# Nanobody design against a bacterial single-stranded DNA-binding protein

The site on this bacterial single-stranded DNA-binding protein posed a mixed chemical problem: a binder had to meet strands, a helix and loops, where hydrophobic side chains lay among charged ones and backbone groups offered hydrogen bonds. All structures and binding changes described here were predicted, not measured.

Target sequence: MLNKVFLIGRLGADPEVRYTPDGLMVVNFNMATDEVRKDKNGEKIQRTEWHRIVTFGKLAEICANYLVKGKLVYIEGRIQSRSWKDDEGNKRSVTEIIATDMKMLDAKGQGKAPAETEPPVVPEIESLPEDDVPF

Starting nanobody: EVQLVESGGGLVQAGGFLRLSCELRGSISSLNIMAWFRQAPGKEREFVAGMGRYTLYAEFVKGRFTISRDNAKSTVYLQMSSLKPEDTAIYFCARLKPGYVLRREEYYDYWGRGTQVTVSS

The predicted pose of the binder on its target:
């Protein structure tokens, strides 16, 4: 069986960096990929897709120290979906890309966010259990 | 009880060097995940560098500071080089709650009293 994802896009915000209780570094960031399409009237529209990227260990350390909002990166990894019920009994799900490789693609010194790219809804990092998640 | 004691601050000219030390006292099991924060007058406390098995530096560090540790001495260090006037601040040592986010000061359970670093132009 095969589960591979390949993405090139830009970070929507600086990576979130945490440690598990066992001392493993975990880095999360959202990454935008843009596509220019034509609507039914032939006019150009831009569609932005957001991807939740998760990295661990040494790759996480590299991402944490070198990536900032707006950075253009190549990501290779696998897709993983998880579901749970929140405290209110509502079903929640998230789809993540577990990265196995990252390459920085910006020319040196180009770490700022795209001027027109504003993630309108950075999903619910707050839905991560901040209440004593053991890891 | 856990106590963090910073030392090594002082006055230095721009381009200069300082080494901050933070000793963990009170016989807890280990340093675990330690970080340096700083607070300039009139500004909010901001993350500088953090260390466990891996390291994290704030963007403004740009390779000028190095965090390190000596587990035998229960001490974490911040080696500061190429200091600039904008590095003037009180520098605080802190310990991260297990499983929490490094850059967020509210996730640190122990703090030192701070050591003043002043960089003259």
């Amino acid at each position: 069986m095969l589960n591979k994802v390949f993405l090139i896009g830009r970070l929507g915000a600086d990576p979130e960096v945490r440690y598990t209780p066992d001392g493993l570094m975990v880095v999360n960031f959202n990454m935008a990929t843009d596509e220019v399409r034509k609507d039914k009237n032939g006019e150009k529209i831009q569609r932005t897709e957001w991807h939740r990227i998760v990295t661990f260990g040494k790759l996480a350390e590299i991402c944490a120290n070198y990536l900032v909002k707006g950075k253009l990166v190549y990501i290779e990894g696998r897709i993983q979906s998880r579901s749970w019920k929140d405290d209110e009994g509502n079903k929640r799900s998230v789809t993540e890309i577990i990265a196995t490789d990252m390459k920085m693609l910006d020319a040196k010194g180009q770490g700022k966010a795209p001027a027109e790219t504003e993630p309108p809804v950075v999903p619910e990092i707050e839905s991560l259990p901040e209440d004593d998640v053991p890891f | 009880e856990v106590q963090l004691v910073e030392s090594g601050g002082g006055l230095v000219q721009a381009g200069g060097f300082l080494r901050l030390s933070c000793e963990l006292r009170g016989s807890i099991s280990s340093l675990n995940i330690m970080a340096w924060f700083r607070q300039a007058p009139g500004k909010e406390r901001e993350f500088v560098a953090g260390m466990g098995r891996y390291t994290l530096y704030a963007e403004f560090v740009k390779g000028r500071f190095t965090i390190s540790r000596d587990n035998a001495k229960s001490t974490v260090y911040l080696q500061m080089s190429s200091l600039k006037p904008e590095d003037t601040a009180i520098y605080f040592c802190a310990r991260l709650k297990p499983g929490y986010v490094l850059r967020r000061e509210e996730y640190y359970d122990y703090w030192g009293r701070g050591t003043q670093v002043t960089v003259s132009s």

Numbering runs sequentially along each chain, not by an antibody scheme. Mutations always refer to the binder.

## 1. G99Y

G99, in CDR3, made a backbone-to-backbone hydrogen bond with target Y19. Benchmarked against the starting design, G99Y ranked far lower for predicted binding. No reliable pose emerged. This version of the loop may have been unable to accommodate a ring in place of glycine.

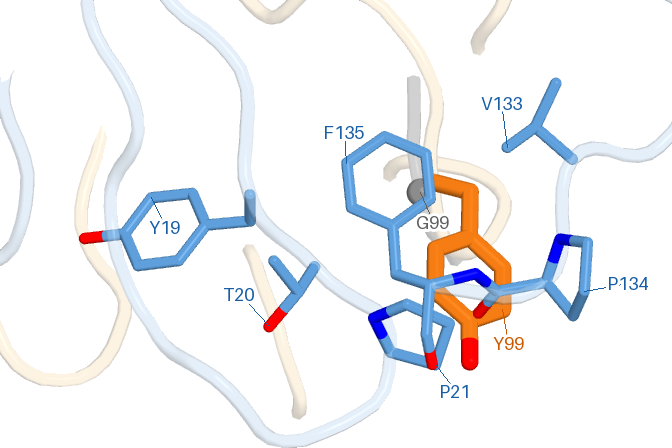
G99Y overlaid on the earlier pose near target Y19, T20 and P21, with the old side chain gray, the new one orange and target residues blue. These views use one predicted model apiece and draw its polar contacts as dashes; a bond that most other predictions lack is treated as absent in the text.

## 2. T55I

T55, in CDR2, hydrogen-bonded through its backbone to target E61 and N65, and through its side chain to E61. In the T55I variant, predicted binding was much weaker. The backbone bonds survived, but isoleucine has no hydroxyl for E61, a loss that probably mattered in this setting.

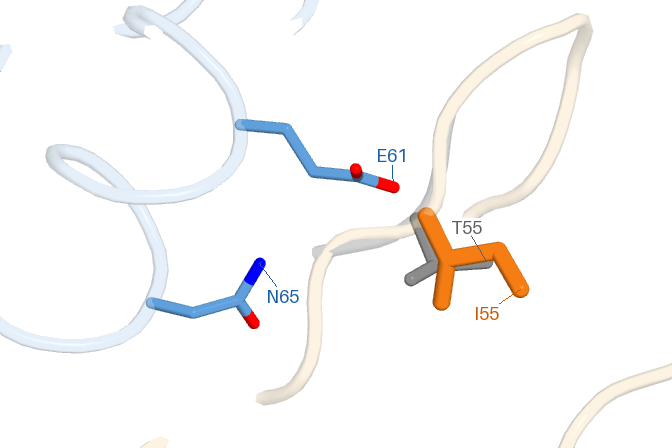
T55I beside target E61 and N65.

## 3. Y100R

Y100, in CDR3, paired its backbone with that of target Y19. For Y100R, the computed verdict was favorable, and it became the best design so far. The unchanged contact did not explain the gain. Longer-range attraction between arginine and the target's acidic tail was one possibility.

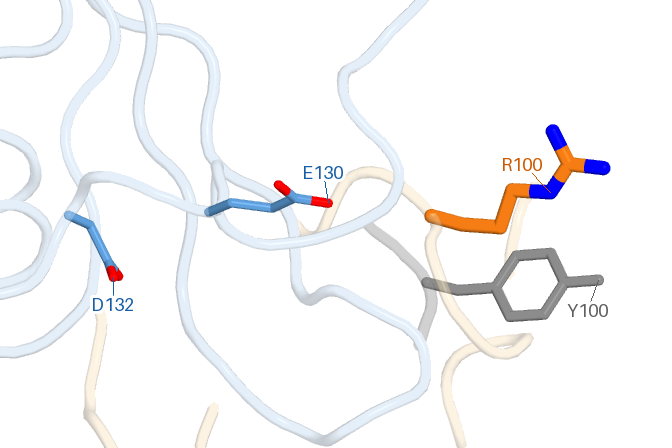
Y100R with target E130 and D132.

## 4. Y54R

Y54, in CDR2, made a backbone hydrogen bond to target Y19 and lay against Y19, M25, G57, K58 and E61. Following Y54R, predicted binding was sharply reduced. The variant could not be placed reliably. A flexible, charged chain was probably a poor substitute for the broad ring, particularly beside target K58.

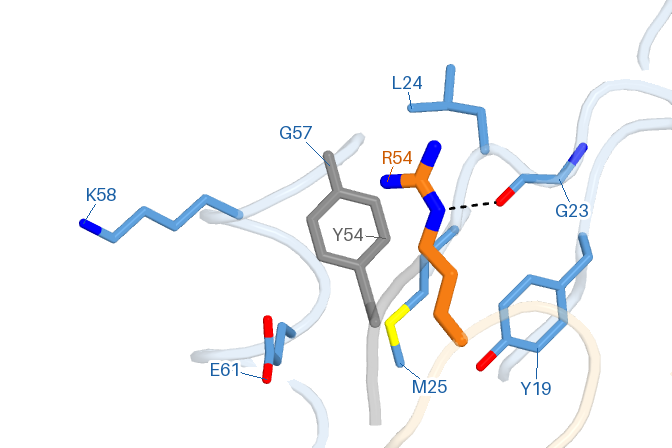
Y54R among target Y19, M25, G57, K58 and E61.

## 5. R103E

R103, in CDR3, hydrogen-bonded to the backbone of target P15. Against the best design so far, R103E ranked far lower in the predictions. Its placement was uncertain. Glutamate is shorter and cannot donate to a backbone carbonyl as arginine can, which likely removed an anchor.

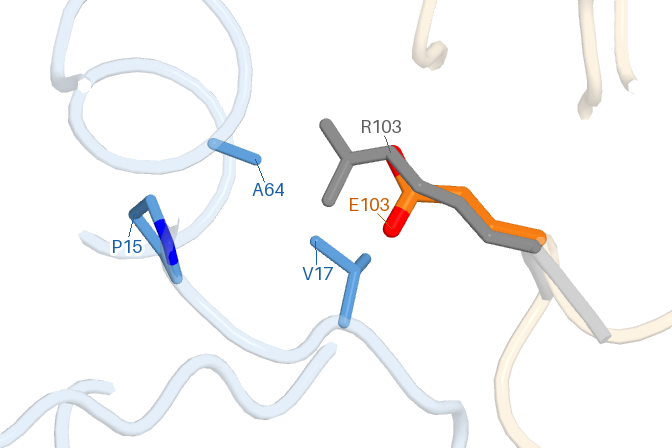
R103E overlaid on the earlier pose near target P15, V17 and A64.

## 6. Y57R

Y57, in CDR2, made a backbone hydrogen bond to target N65. With Y57R, modelled binding was about as strong as before, and the mutation was not kept. Arginine preserved the bond, suggesting that the main chain did the work here.

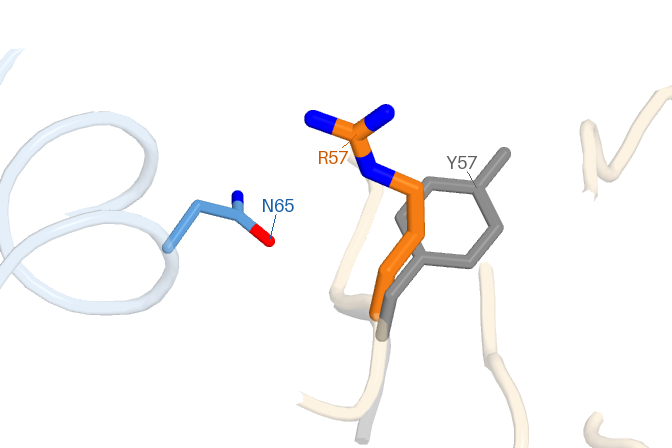
Y57R beside target N65.

## 7. G52D

G52, in CDR2, hydrogen-bonded through its backbone to target Y19. The computed verdict on G52D was strongly unfavorable. No dependable pose was found. Aspartate may have crowded Y19 or forced a charge into a poorly solvated space.

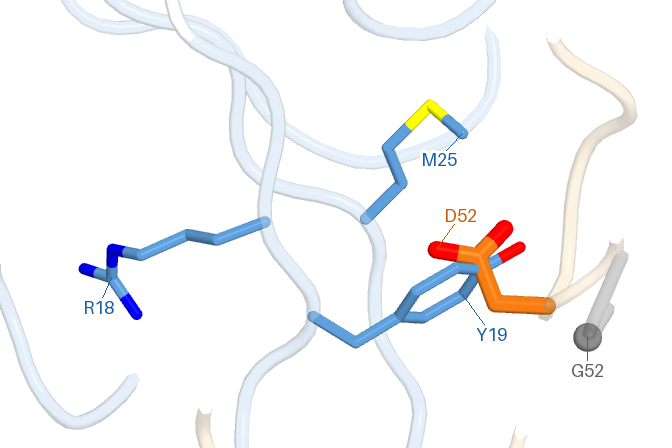
G52D overlaid on the earlier pose near target R18, Y19 and M25.

## 8. I33G, T55H, V101W and R104K

I33, in CDR1, rested on target Y19, and T55 bonded to target E61 and N65. In CDR3, V101 lay against target E16, while R104 had no consistent partner. Following these mutations, predicted binding fell steeply. The pose was unresolved. Lost packing at 33 or added bulk at 55 or 101 could have contributed, but none was isolated.

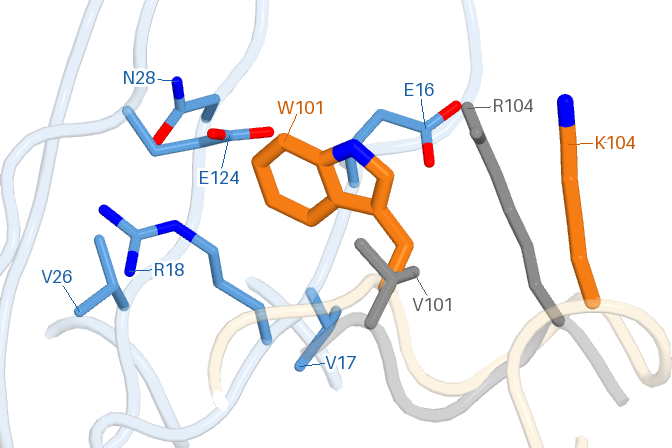
V101W and R104K near target E16, V17, R18 and E124.

## 9. R53K, T55E, Y57L and V101Y

R53, in CDR2, grazed target Y19, D22, G23 and L24. T55 bonded to target E61 and N65, Y57 to N65, and V101 lay against target E16. Benchmarked against the best design so far, this variant ranked far lower for predicted binding.

Y101 gained packing and a hydrogen bond to target E124, but E55 lost both bonds to E61, and binder residues 52, 54 and 100 lost contacts with target Y19. Repulsion between E55 and E61 was plausible, though inseparable from the other changes.

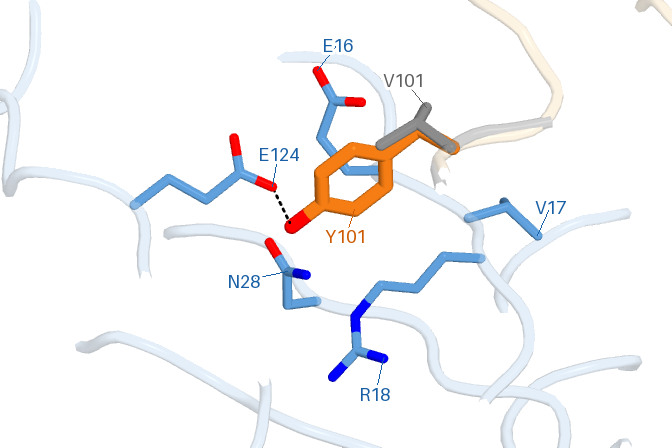
V101Y with target E16, V17, R18 and E124.

## 10. I33M

I33 rested on target Y19. In the I33M variant, predicted binding was essentially unchanged, and isoleucine was retained. Methionine also reached target P21, and binder N32 engaged target D22 and G23. Meanwhile, target Y19 lost its packing with Y54 and its backbone bond with R100, so gains and losses may have cancelled.

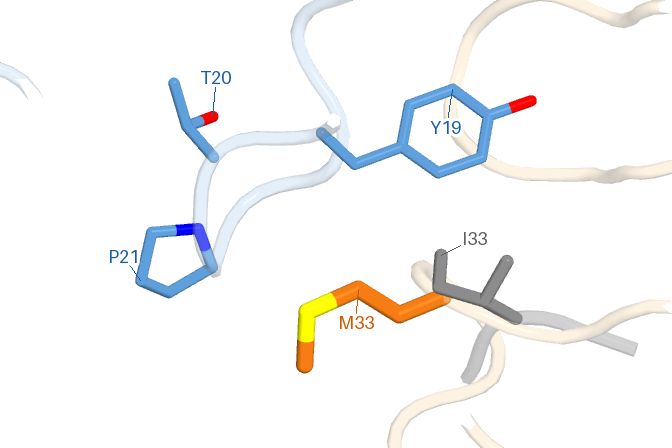
I33M near target Y19, T20 and P21.

## 11. L102V

L102, in CDR3, paired its backbone with target V17 and packed against V17, R18 and Y19. For L102V, the computed verdict was favorable, and it joined Y100R in the best design so far.

Valine kept those contacts. Binder R53 gained a salt bridge to target D22 and a backbone bond to G23, and binder N32 bonded to the backbone of target P21. Y54 packing and the R100 bond to target Y19 were lost. The smaller, strand-favoring valine may have let the binder settle differently.

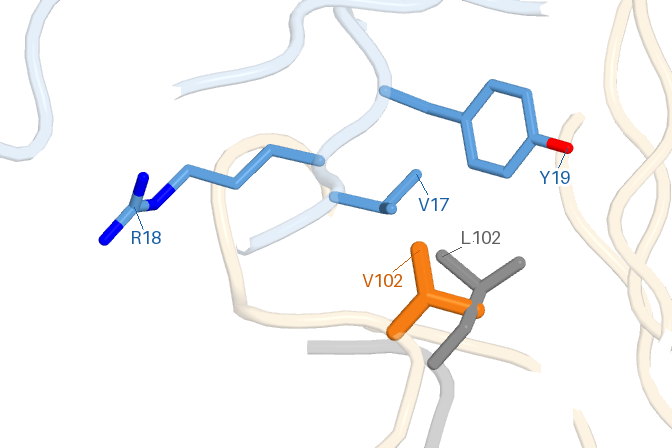
L102V against target V17, R18 and Y19.

## 12. G99K

G99 still paired with the backbone of target Y19. Following G99K, predicted binding was greatly reduced. Lysine touched target P21, and binder K62 reached target N65, but the backbone bond at 99 disappeared. The new contacts apparently could not replace it.

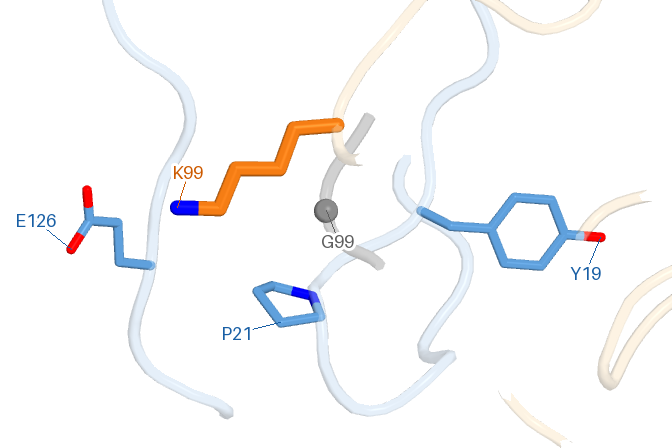
G99K near target Y19, P21 and E126.

## 13. T55I

T55 retained its bonds to target E61 and N65, now in a binder carrying Y100R and L102V. Against that design, T55I ranked about equally for predicted binding and was not adopted. The hydroxyl bond again vanished, as did the bond from binder N32 to target P21. Given variant 2, the hydroxyl's value seemed to depend on the rest of the interface.

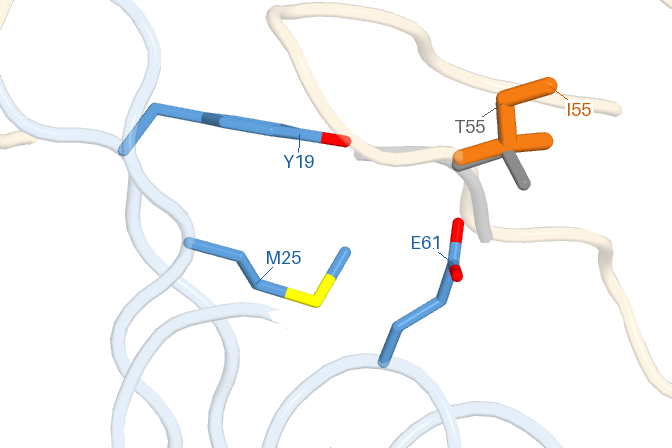
T55I with target Y19, M25 and E61.

## 14. M51F

M51, in CDR2, only brushed target Y19. In the M51F variant, modelled binding was much weaker. Phenylalanine made no closer contact, and binder N32 lost its bond to target P21. The contacts explained little; the ring may have disturbed the binder's own packing.

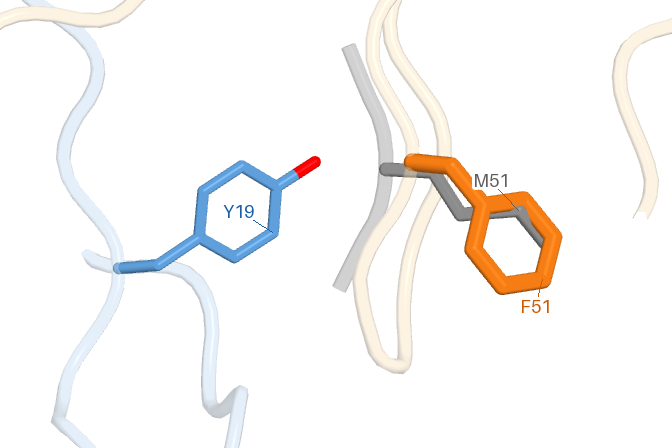
M51F near target Y19.

## 15. I28T, T55I, G99Y and E105A

I28 in CDR1 and E105 in CDR3 had no consistent target partners. T55 bonded to target E61 and N65, and G99 to the backbone of target Y19. The computed verdict on this combination was favorable, and all four mutations entered the best design so far.

Y99 kept the Y19 bond, added a backbone bond to target R18, packed against T20, P21, E126, S127 and L128, and hydrogen-bonded to the L128 backbone. I55 kept its backbone bonds, T28 and A105 made no steady contacts, and binder V101 lost packing on target R18. Tyrosine's reach was a plausible contributor, but its effect was not isolated, and the contrast with variant 1 suggested that it depended on other mutations.

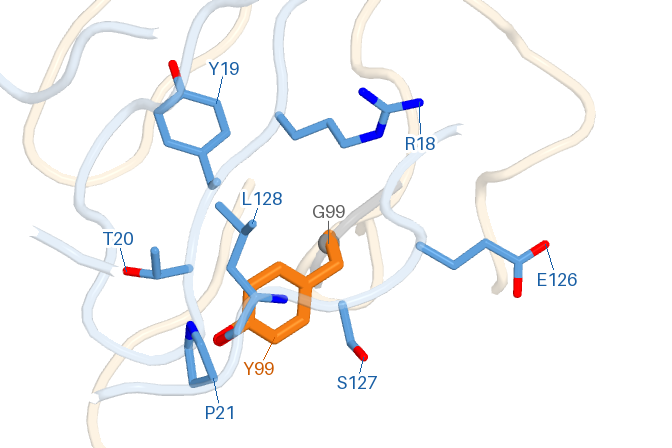
G99Y among target R18 to P21 and E126 to L128.

## 16. Y99T

Y99 bridged target R18 to P21 and E126 to L128. Following Y99T, predicted binding dropped sharply. No reliable pose remained. Threonine was probably too short to span both segments, while also lacking glycine's flexibility.

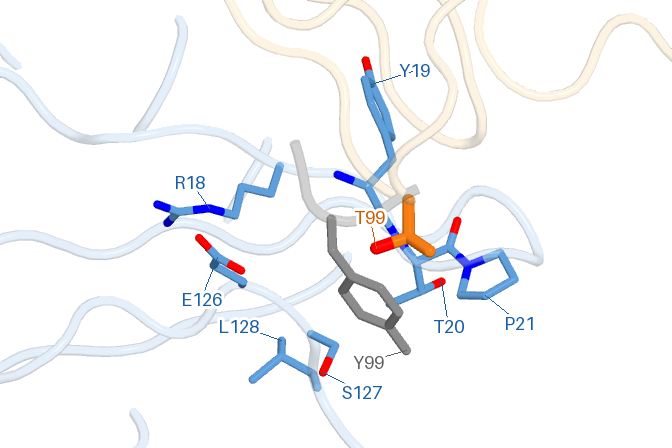
Y99T overlaid on the earlier pose near target Y19, P21 and E126 to L128.

## 17. Y54L

Y54 made its backbone bond to target Y19 and lay against L24, M25, G57, K58 and E61. Benchmarked against the best design so far, Y54L ranked far lower for predicted binding. The binder shifted, leaving leucine in marginal contact with Y19. I55 lost its bonds to target E61 and N65, and binder L56 left target A64. As with arginine, losing the flat ring probably unseated CDR2.

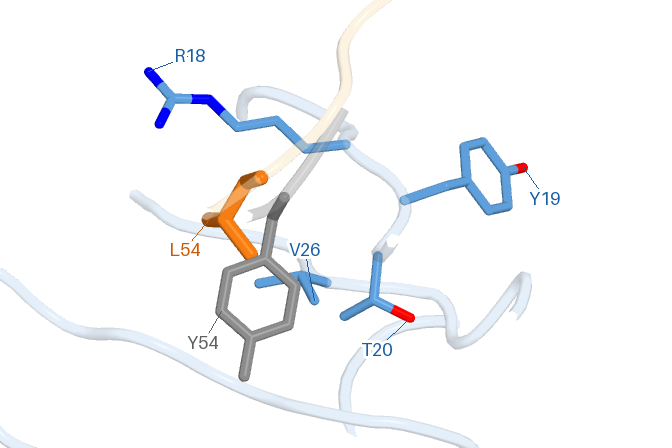
Y54L near target R18, Y19, T20 and V26, with the earlier binder overlaid on the new pose.

## The resulting design

Variant 15 was the best overall, carrying I28T, T55I, G99Y, Y100R, L102V and E105A. Its predicted binding far surpassed that of the start, and its interface was modelled with confidence.

Final nanobody: EVQLVESGGGLVQAGGFLRLSCELRGSTSSLNIMAWFRQAPGKEREFVAGMGRYILYAEFVKGRFTISRDNAKSTVYLQMSSLKPEDTAIYFCARLKPYRVVRRAEYYDYWGRGTQVTVSS

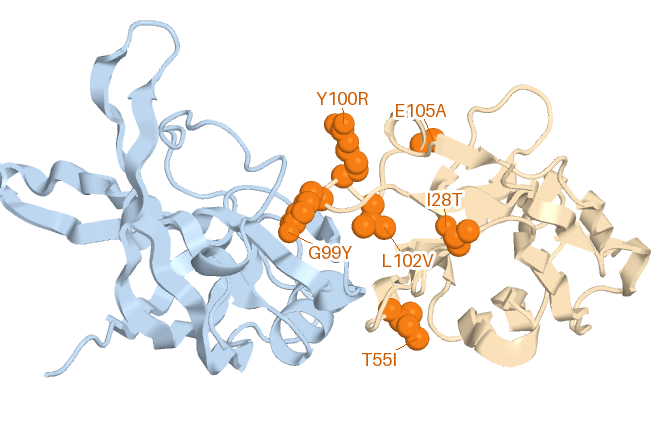
The final complex, with the target pale blue, the binder pale orange and side chains differing from the start as orange spheres.

## What this target wants

The predictions favored CDR3 backbone pairing with target V17 and Y19, with a compact valine at binder position 102. Arginine was preferred at 103, where it bonded to the target's P15 and A64 backbone, and at 100, for less certain reasons. Tyrosine at 99 reached the target's tail but was favored only alongside other mutations.

In CDR2, the predictions favored tyrosine at 54, glycine at 52 and methionine at 51. Positions 55 and 57 held target E61 and N65 through their backbones and allowed some substitution, depending on context at 55. Hydrophobic residues at 33 and 56 covered target Y19 and V17, respectively, while binder R53 and R104 formed salt bridges with target D22 and E16, though these pairings were not tested alone.

The predictions argued against acids at 52 or 103, phenylalanine at 51, arginine or leucine at 54, and lysine or threonine at 99.